The target is PRTRC system protein C from Tenacibaculum sp. MAR_2009_124. The site spans a pair of strands, the loop after them and a helical stretch, and the binder is an antibody Fv.

Target sequence: MKIDQIKRNFCFVNGSEKITLDDINPTLSNEDILNHFSNLYPELTTAKIVDLGFVDGENKIEFRTIAGTKG

Starting Fv: VH: QVQLQQSDAELVKPGASVKISCKASGYNVLQKLLHWVKQKPEQGLEWIGYIWILKGTTKYNEKFKGKATLTADKSSSTAYMQLNSLTSEDSAVYFCKMYPSGYWGQGTTLTVSS VL: DIVMTQSQKFMSTSLGNRVSVTCKASQNVKLFVAWFQQKPGQSPKTLIYSANIRHSGVPDRFTGSGSGTDFTLTINNVQSEDLAEYFCQQNFNLPFTFGGGTKLEIK

A model of the two together, with the target as the first chain:
Amino acid sequence: MKIDQIKRNFCFVNGSEKITLDDINPTLSNEDILNHFSNLYPELTTAKIVDLGFVDGENKIEFRTIAGTKG
Amino acid sequence: QVQLQQSDAELVKPGASVKISCKASGYNVLQKLLHWVKQKPEQGLEWIGYIWILKGTTKYNEKFKGKATLTADKSSSTAYMQLNSLTSEDSAVYFCKMYPSGYWGQGTTLTVSS
Amino acid sequence: DIVMTQSQKFMSTSLGNRVSVTCKASQNVKLFVAWFQQKPGQSPKTLIYSANIRHSGVPDRFTGSGSGTDFTLTINNVQSEDLAEYFCQQNFNLPFTFGGGTKLEIK
Repeated sequence: MKIDQIKRNFCFVNGSEKITLDDINPTLSNEDILNHFSNLYPELTTAKIVDLGFVDGENKIEFRTIAGTKG
Repeated sequence: QVQLQQSDAELVKPGASVKISCKASGYNVLQKLLHWVKQKPEQGLEWIGYIWILKGTTKYNEKFKGKATLTADKSSSTAYMQLNSLTSEDSAVYFCKMYPSGYWGQGTTLTVSS
Repeated sequence: DIVMTQSQKFMSTSLGNRVSVTCKASQNVKLFVAWFQQKPGQSPKTLIYSANIRHSGVPDRFTGSGSGTDFTLTINNVQSEDLAEYFCQQNFNLPFTFGGGTKLEIK
């Protein structure tokens, strides 16, 4: 088996907690991943995708809500 | 790795209530969603609902609203499912399941018998 | 509710053969289908998620394929330990729903 996709790390902030979300299929777009998890975590319904770049060889992607962007 | 340990089998009378537990241990279990699944012998699987142990957020299959109540104890990483007004149709094996990580509990057999 | 249909309830095969278990969704579920294996008296075991991604520890002889409405679990080089019931599930929309199952038996 060969991995030919860039590893992604998804997260969102809920209050003081940072929630990590699995990359359930590397061929799914970031939007597909967000839409899937917004069905399960209502907090993500209004989130936007923020690409934070590479950290430790993984592309870090935050699903950021309006509530989490205050400040 | 994740482990899901369910409570022991139950034999109860019609009209009673029962509370089945599922203790989660392992990496990031509080951040994951714990789903409940019903299986009658020689039949398929039915999704009951889920609970997010960390926040207590729940979603239910409409078929099980009023029948099942999902709760959790964050400090013990334990989810609970209470089944009310039991009938023979509730006799089944009930599984807890972690999503998306794909781990299953061992199942709890409920027998409702007069 | 999205209905998941496994049209074959039973399948028979011999050791070493290749078998395919099919599953059809009543509407487009994109890649959001999982496959489970259940042996008698045991809890289900996750084989495939997101249509074609093997769960950790699952042998390479199990492969998933399909998208949209038509999905297939293929078992190559069937082993004696593969004799089980196989279920598909969509996790595209709530409520999540399962196929009726396919029992794989050896002749």

All structures and outcomes here are computed, and none has been checked by experiment. Numbering is sequential along each chain. Binder residues are marked heavy or light, and the rest belong to the target. Each step mutates the parent, the best design so far.

## Step 1: heavy 30 and 57, light 91

Together, heavy L30T, heavy T57R and light N91I are predicted to favor binding. Heavy 57 trades packing on P42 for a salt bridge with E43, and light 91, which only grazed H36, now hydrogen bonds to it through its own backbone. Heavy 30 makes no steady contact either way. The salt bridge is a plausible cause, though it is not isolated. All three mutations carry forward.

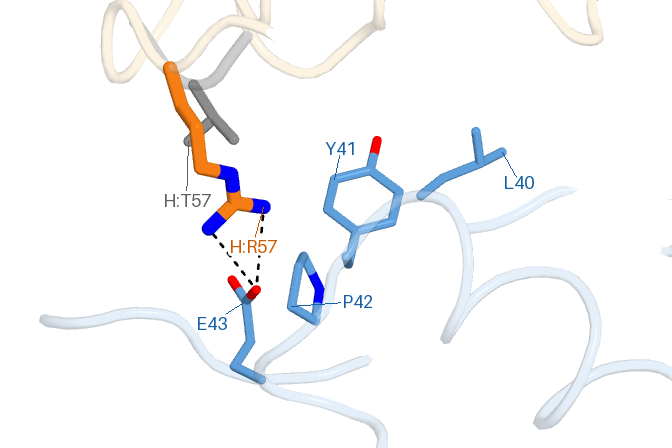
Heavy T57R near P42 and E43, with the old side chain gray, the new one orange and target residues blue. Here and below, any dashes link polar atoms that lie close in one sampled model; some don't hold up in repeat predictions, and the text doesn't count them.

## Step 2: heavy 28, light 31

With heavy N28H and light L31I in place, the binder is predicted to underperform the parent. Heavy 28 still brushes T20 and light 31 still rests on L28. The cost may be indirect, since light K30 loses its salt bridge with D32 and light I91 its bond to H36. The parent stays.

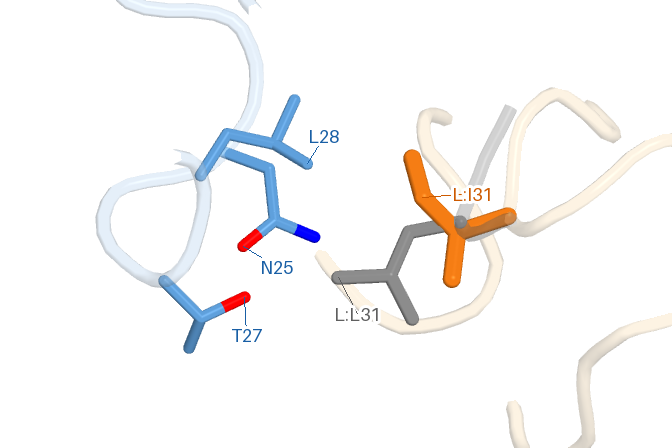
Light L31I beside N25, T27 and L28.

## Step 3: heavy 57, light 52 and 91

Heavy R57T, light N52S and light I91V are a computed setback for binding. Each removes a polar contact: the E43 salt bridge, a hydrogen bond to N25 and the bond to H36, respectively. This largely undoes the contacts gained in step 1, and the set is dropped.

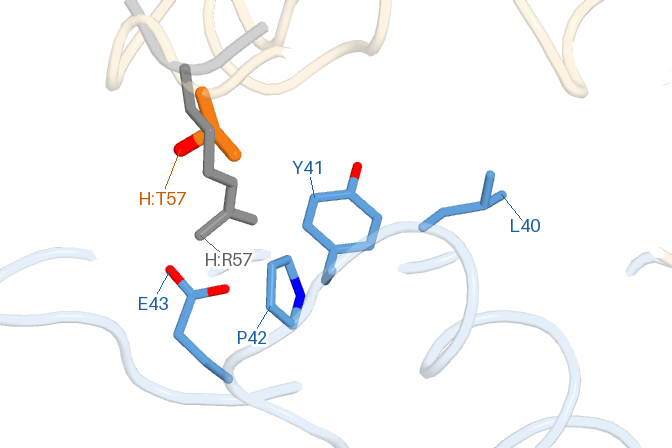
Heavy R57T near P42 and E43.

## Step 4: heavy 99, light 31

Carrying heavy Y99L and light L31S, the binder is expected to attach far less firmly. The tyrosine hydrogen bonds to H36 and lies against H36 and L40, whereas leucine finds no steady partner. The small serine gives up packing on L28, and light S50 and light N52 each lose a bond to N25. Either mutation could be responsible, and neither is kept.

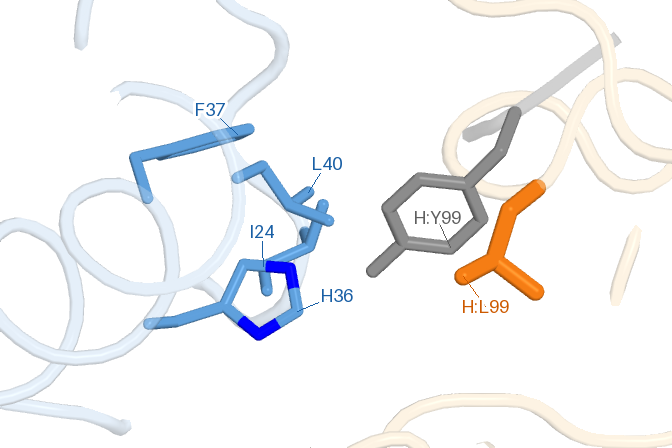
Heavy Y99L among I24, H36, F37 and L40.

## Step 5: heavy 55

If the binder takes on heavy K55R, its predicted engagement is enhanced. Lysine already hydrogen bonds to N14; arginine keeps that bond and adds one to the N14 backbone, while heavy W52 picks up F12. With the charge unchanged, the gain probably comes from the reach and extra donors of the guanidinium group. This becomes the parent.

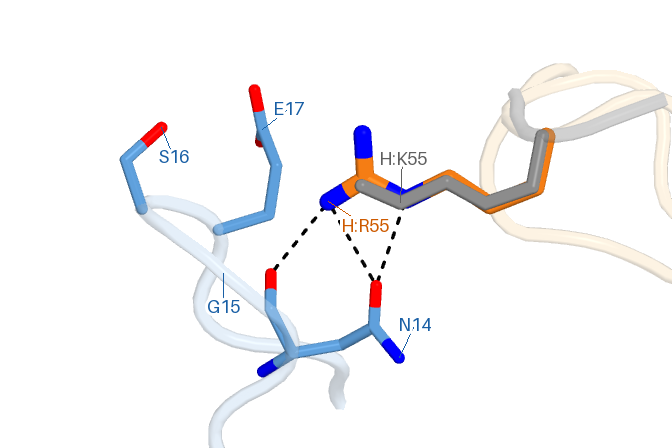
Heavy K55R beside N14, G15, S16 and E17.

## Step 6: heavy 101

Heavy S101L is expected to leave the complex about as strong as before. Leucine leans on D22, which serine scarcely reaches, but a hydrocarbon against a carboxylate presumably earns little. The serine stays.

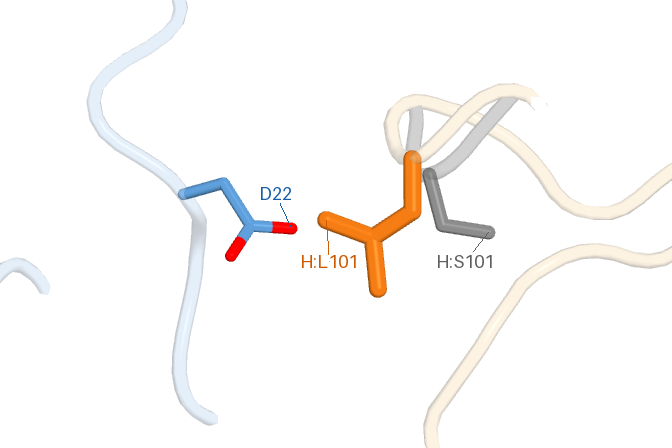
Heavy S101L next to D22.

## Step 7: heavy 55

Heavy R55G is predicted to disfavor binding strongly. Glycine loses both bonds to N14 and may also loosen the CDR-H2 loop. As a single mutation, it gives direct evidence that this side chain matters, and the arginine is retained.

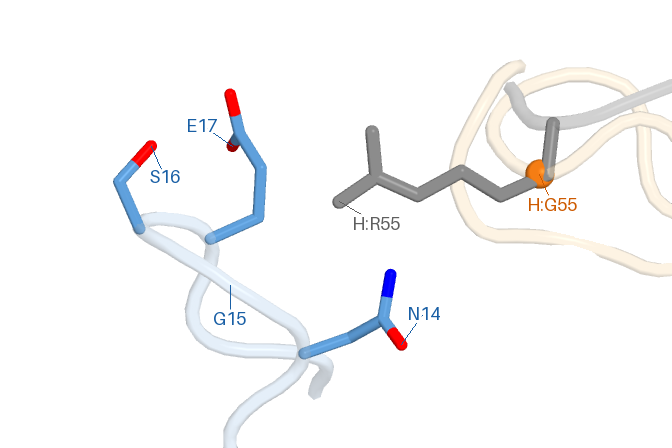
Heavy R55G beside the target segment from N14 to E17.

## Step 8: heavy 32

With heavy K32R in place, the binder roughly matches the parent in modelled binding. The lysine's salt bridge with D22 gives way to a glancing contact, which suggests that the bridge contributes little here. The mutation is not taken up.

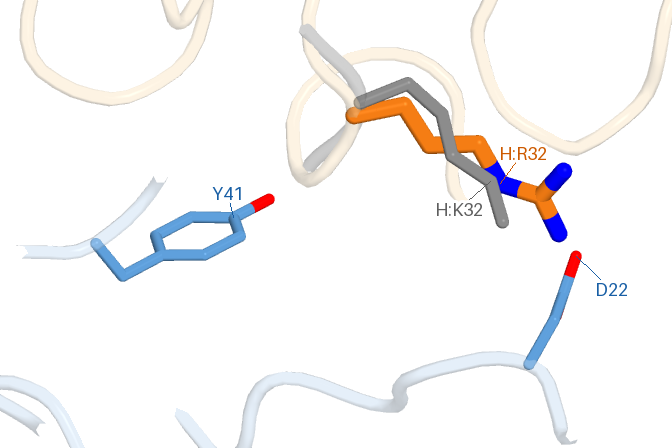
Heavy K32R near D22 and Y41.

## Step 9: heavy 33, light 32

Introduced together, heavy L33I and light F32L are a predicted improvement. Both keep their partners: L40 and Y41 for heavy 33, and I24, L28 and H36 for light 32. Around them, heavy Y50 gains a bond to the N39 backbone, light I91 settles against H36 and light K30 against D32, although the F12 contact and one N25 bond go. The reshaped side chains may let the helical face seat more closely. Both are kept.

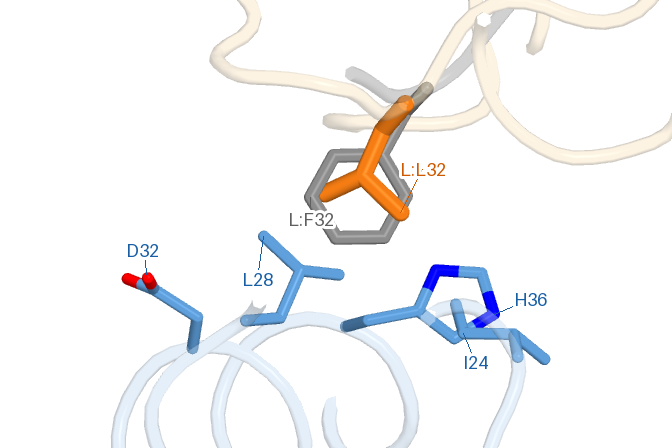
Light F32L among I24, L28, D32 and H36.

## Step 10: heavy 32, light 49

Carrying heavy K32R and light Y49I, the binder is expected to attach more firmly. In this parent the lysine has no steady contact, and arginine restores the D22 salt bridge. Light 49, a framework position, mostly withdraws from I24, while light L31 and light S50 gain contacts with N25. Since heavy K32R alone is neutral in step 8, the benefit may depend on the smaller light 49 or on the changed parent. Both carry forward.

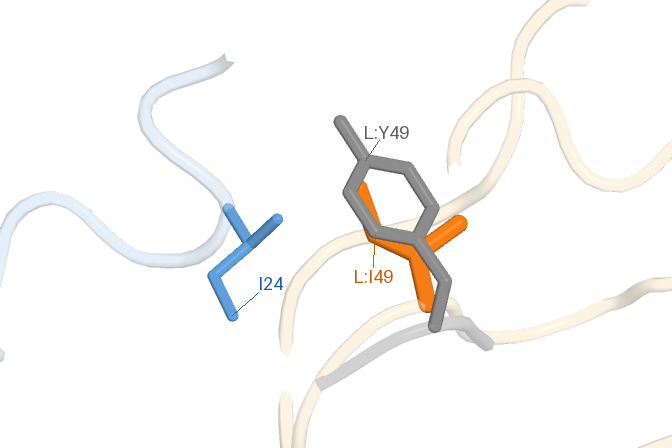
Light Y49I next to I24.

## Step 11: heavy 57 and 99, light 49

If the binder takes on heavy R57L, heavy Y99P and light I49Y, its predicted engagement is severely impaired. Leucine swaps the E43 salt bridge for packing on P42. Proline abandons H36, F37 and L40 and could distort CDR-H3. Light Y49 regains I24, but light L31 and light L32 lose some of their hold on the target loop. The blame cannot be divided, and the parent stands.

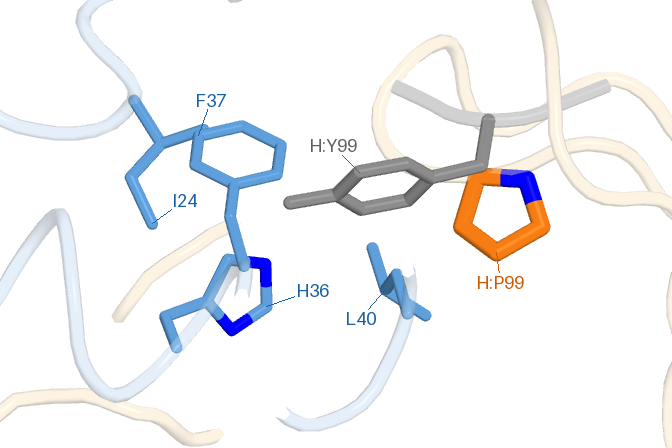
Heavy Y99P among I24, H36, F37 and L40.

## Step 12: heavy 54 and 99

Heavy L54M with heavy Y99E is expected to leave binding essentially unchanged. Methionine keeps E17 and adds I19, while glutamate loses every contact the tyrosine makes. Either the new packing compensates, or the tyrosine matters less than its contacts suggest. Neither is adopted.

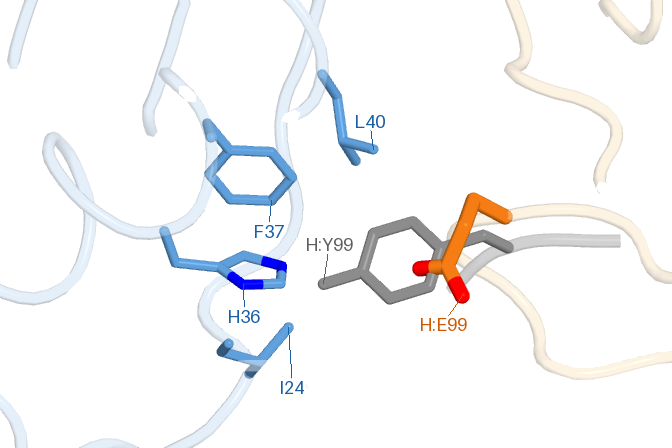
Heavy Y99E near I24, H36, F37 and L40.

## Step 13: heavy 33, 50 and 99

Heavy I33T, heavy Y50N and heavy Y99S have a roughly neutral influence on predicted binding. Threonine holds Y41 but releases L40, asparagine loses the bonds to the N39 and L40 backbone, and serine makes no steady contact. Heavy Q31, heavy W52 and heavy R57 gain contacts with T20, F12 and P42, respectively, but these do not readily explain such tolerance. The parent is unchanged.

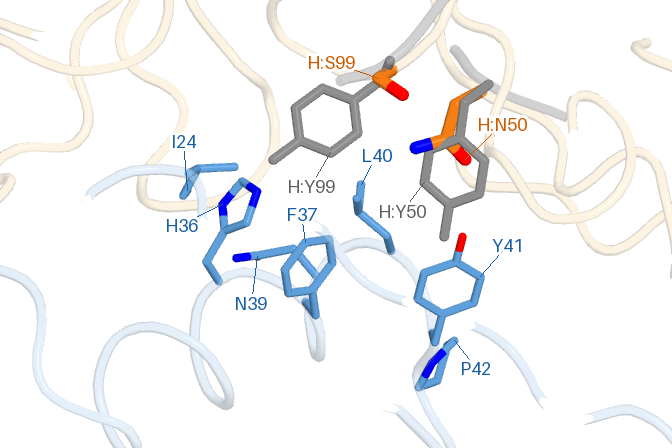
Heavy Y50N and heavy Y99S around H36, N39, L40 and Y41.

## Step 14: heavy 100

With heavy P100S in place, the binder is predicted to be about level with the parent. Packing against D22 becomes a hydrogen bond to it, apparently an even trade. The proline stays.

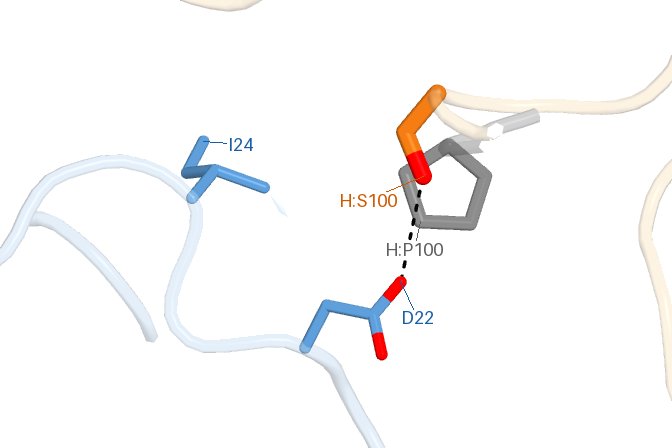
Heavy P100S beside D22 and I24.

## Step 15: heavy 55, light 30 and 94

Heavy R55N, light K30Q and light L94S are a large computed setback. The shorter asparagine loses both N14 bonds, glutamine reduces the D32 salt bridge to a hydrogen bond, and serine nearly lets go of N39. Step 7 makes heavy 55 a likely contributor, though the others may share the cost. None is kept.

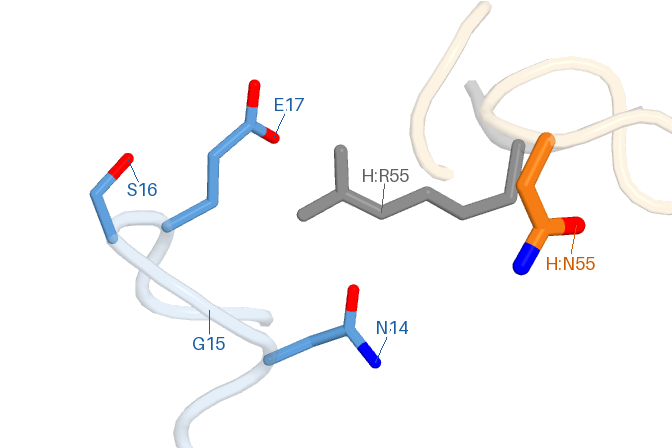
Heavy R55N beside N14, G15, S16 and E17.

## The resulting design

The best design is the one from step 10, carrying heavy L30T, K32R, L33I, K55R and T57R with light F32L, Y49I and N91I. It is predicted to bind far better than the start, and its interface is modelled with confidence.

Final Fv: VH: QVQLQQSDAELVKPGASVKISCKASGYNVTQRILHWVKQKPEQGLEWIGYIWILRGRTKYNEKFKGKATLTADKSSSTAYMQLNSLTSEDSAVYFCKMYPSGYWGQGTTLTVSS VL: DIVMTQSQKFMSTSLGNRVSVTCKASQNVKLLVAWFQQKPGQSPKTLIISANIRHSGVPDRFTGSGSGTDFTLTINNVQSEDLAEYFCQQIFNLPFTFGGGTKLEIK

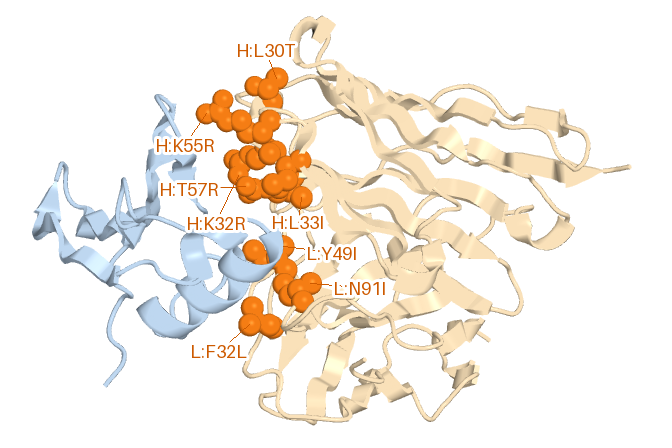
The whole final complex, with the target pale blue, the binder pale orange and side chains that differ from the start as orange spheres.

The predictions favor a hydrophobic center ringed by long, basic side chains. The clearest preference is arginine at heavy 55, bonding twice to N14. Salt bridges from heavy R57 to E43, heavy R32 to D22 and light K30 to D32 complete the rim, though their support comes only from combined mutations. In the center, aliphatic residues at heavy 33 and light 31, 32 and 91 cover I24, L28, H36, L40 and Y41, while the small polar light S50 and light N52 bond to N25.

Heavy 100 and 101 each tolerate the substitution tried. Heavy 99 is less clear: designs with glutamate or serine hold level with tyrosine, while those with leucine or proline fall far behind, always alongside other mutations. The predictions argue against those two nonpolar replacements, against giving up the charge at heavy 57, and above all against a short, uncharged residue at heavy 55.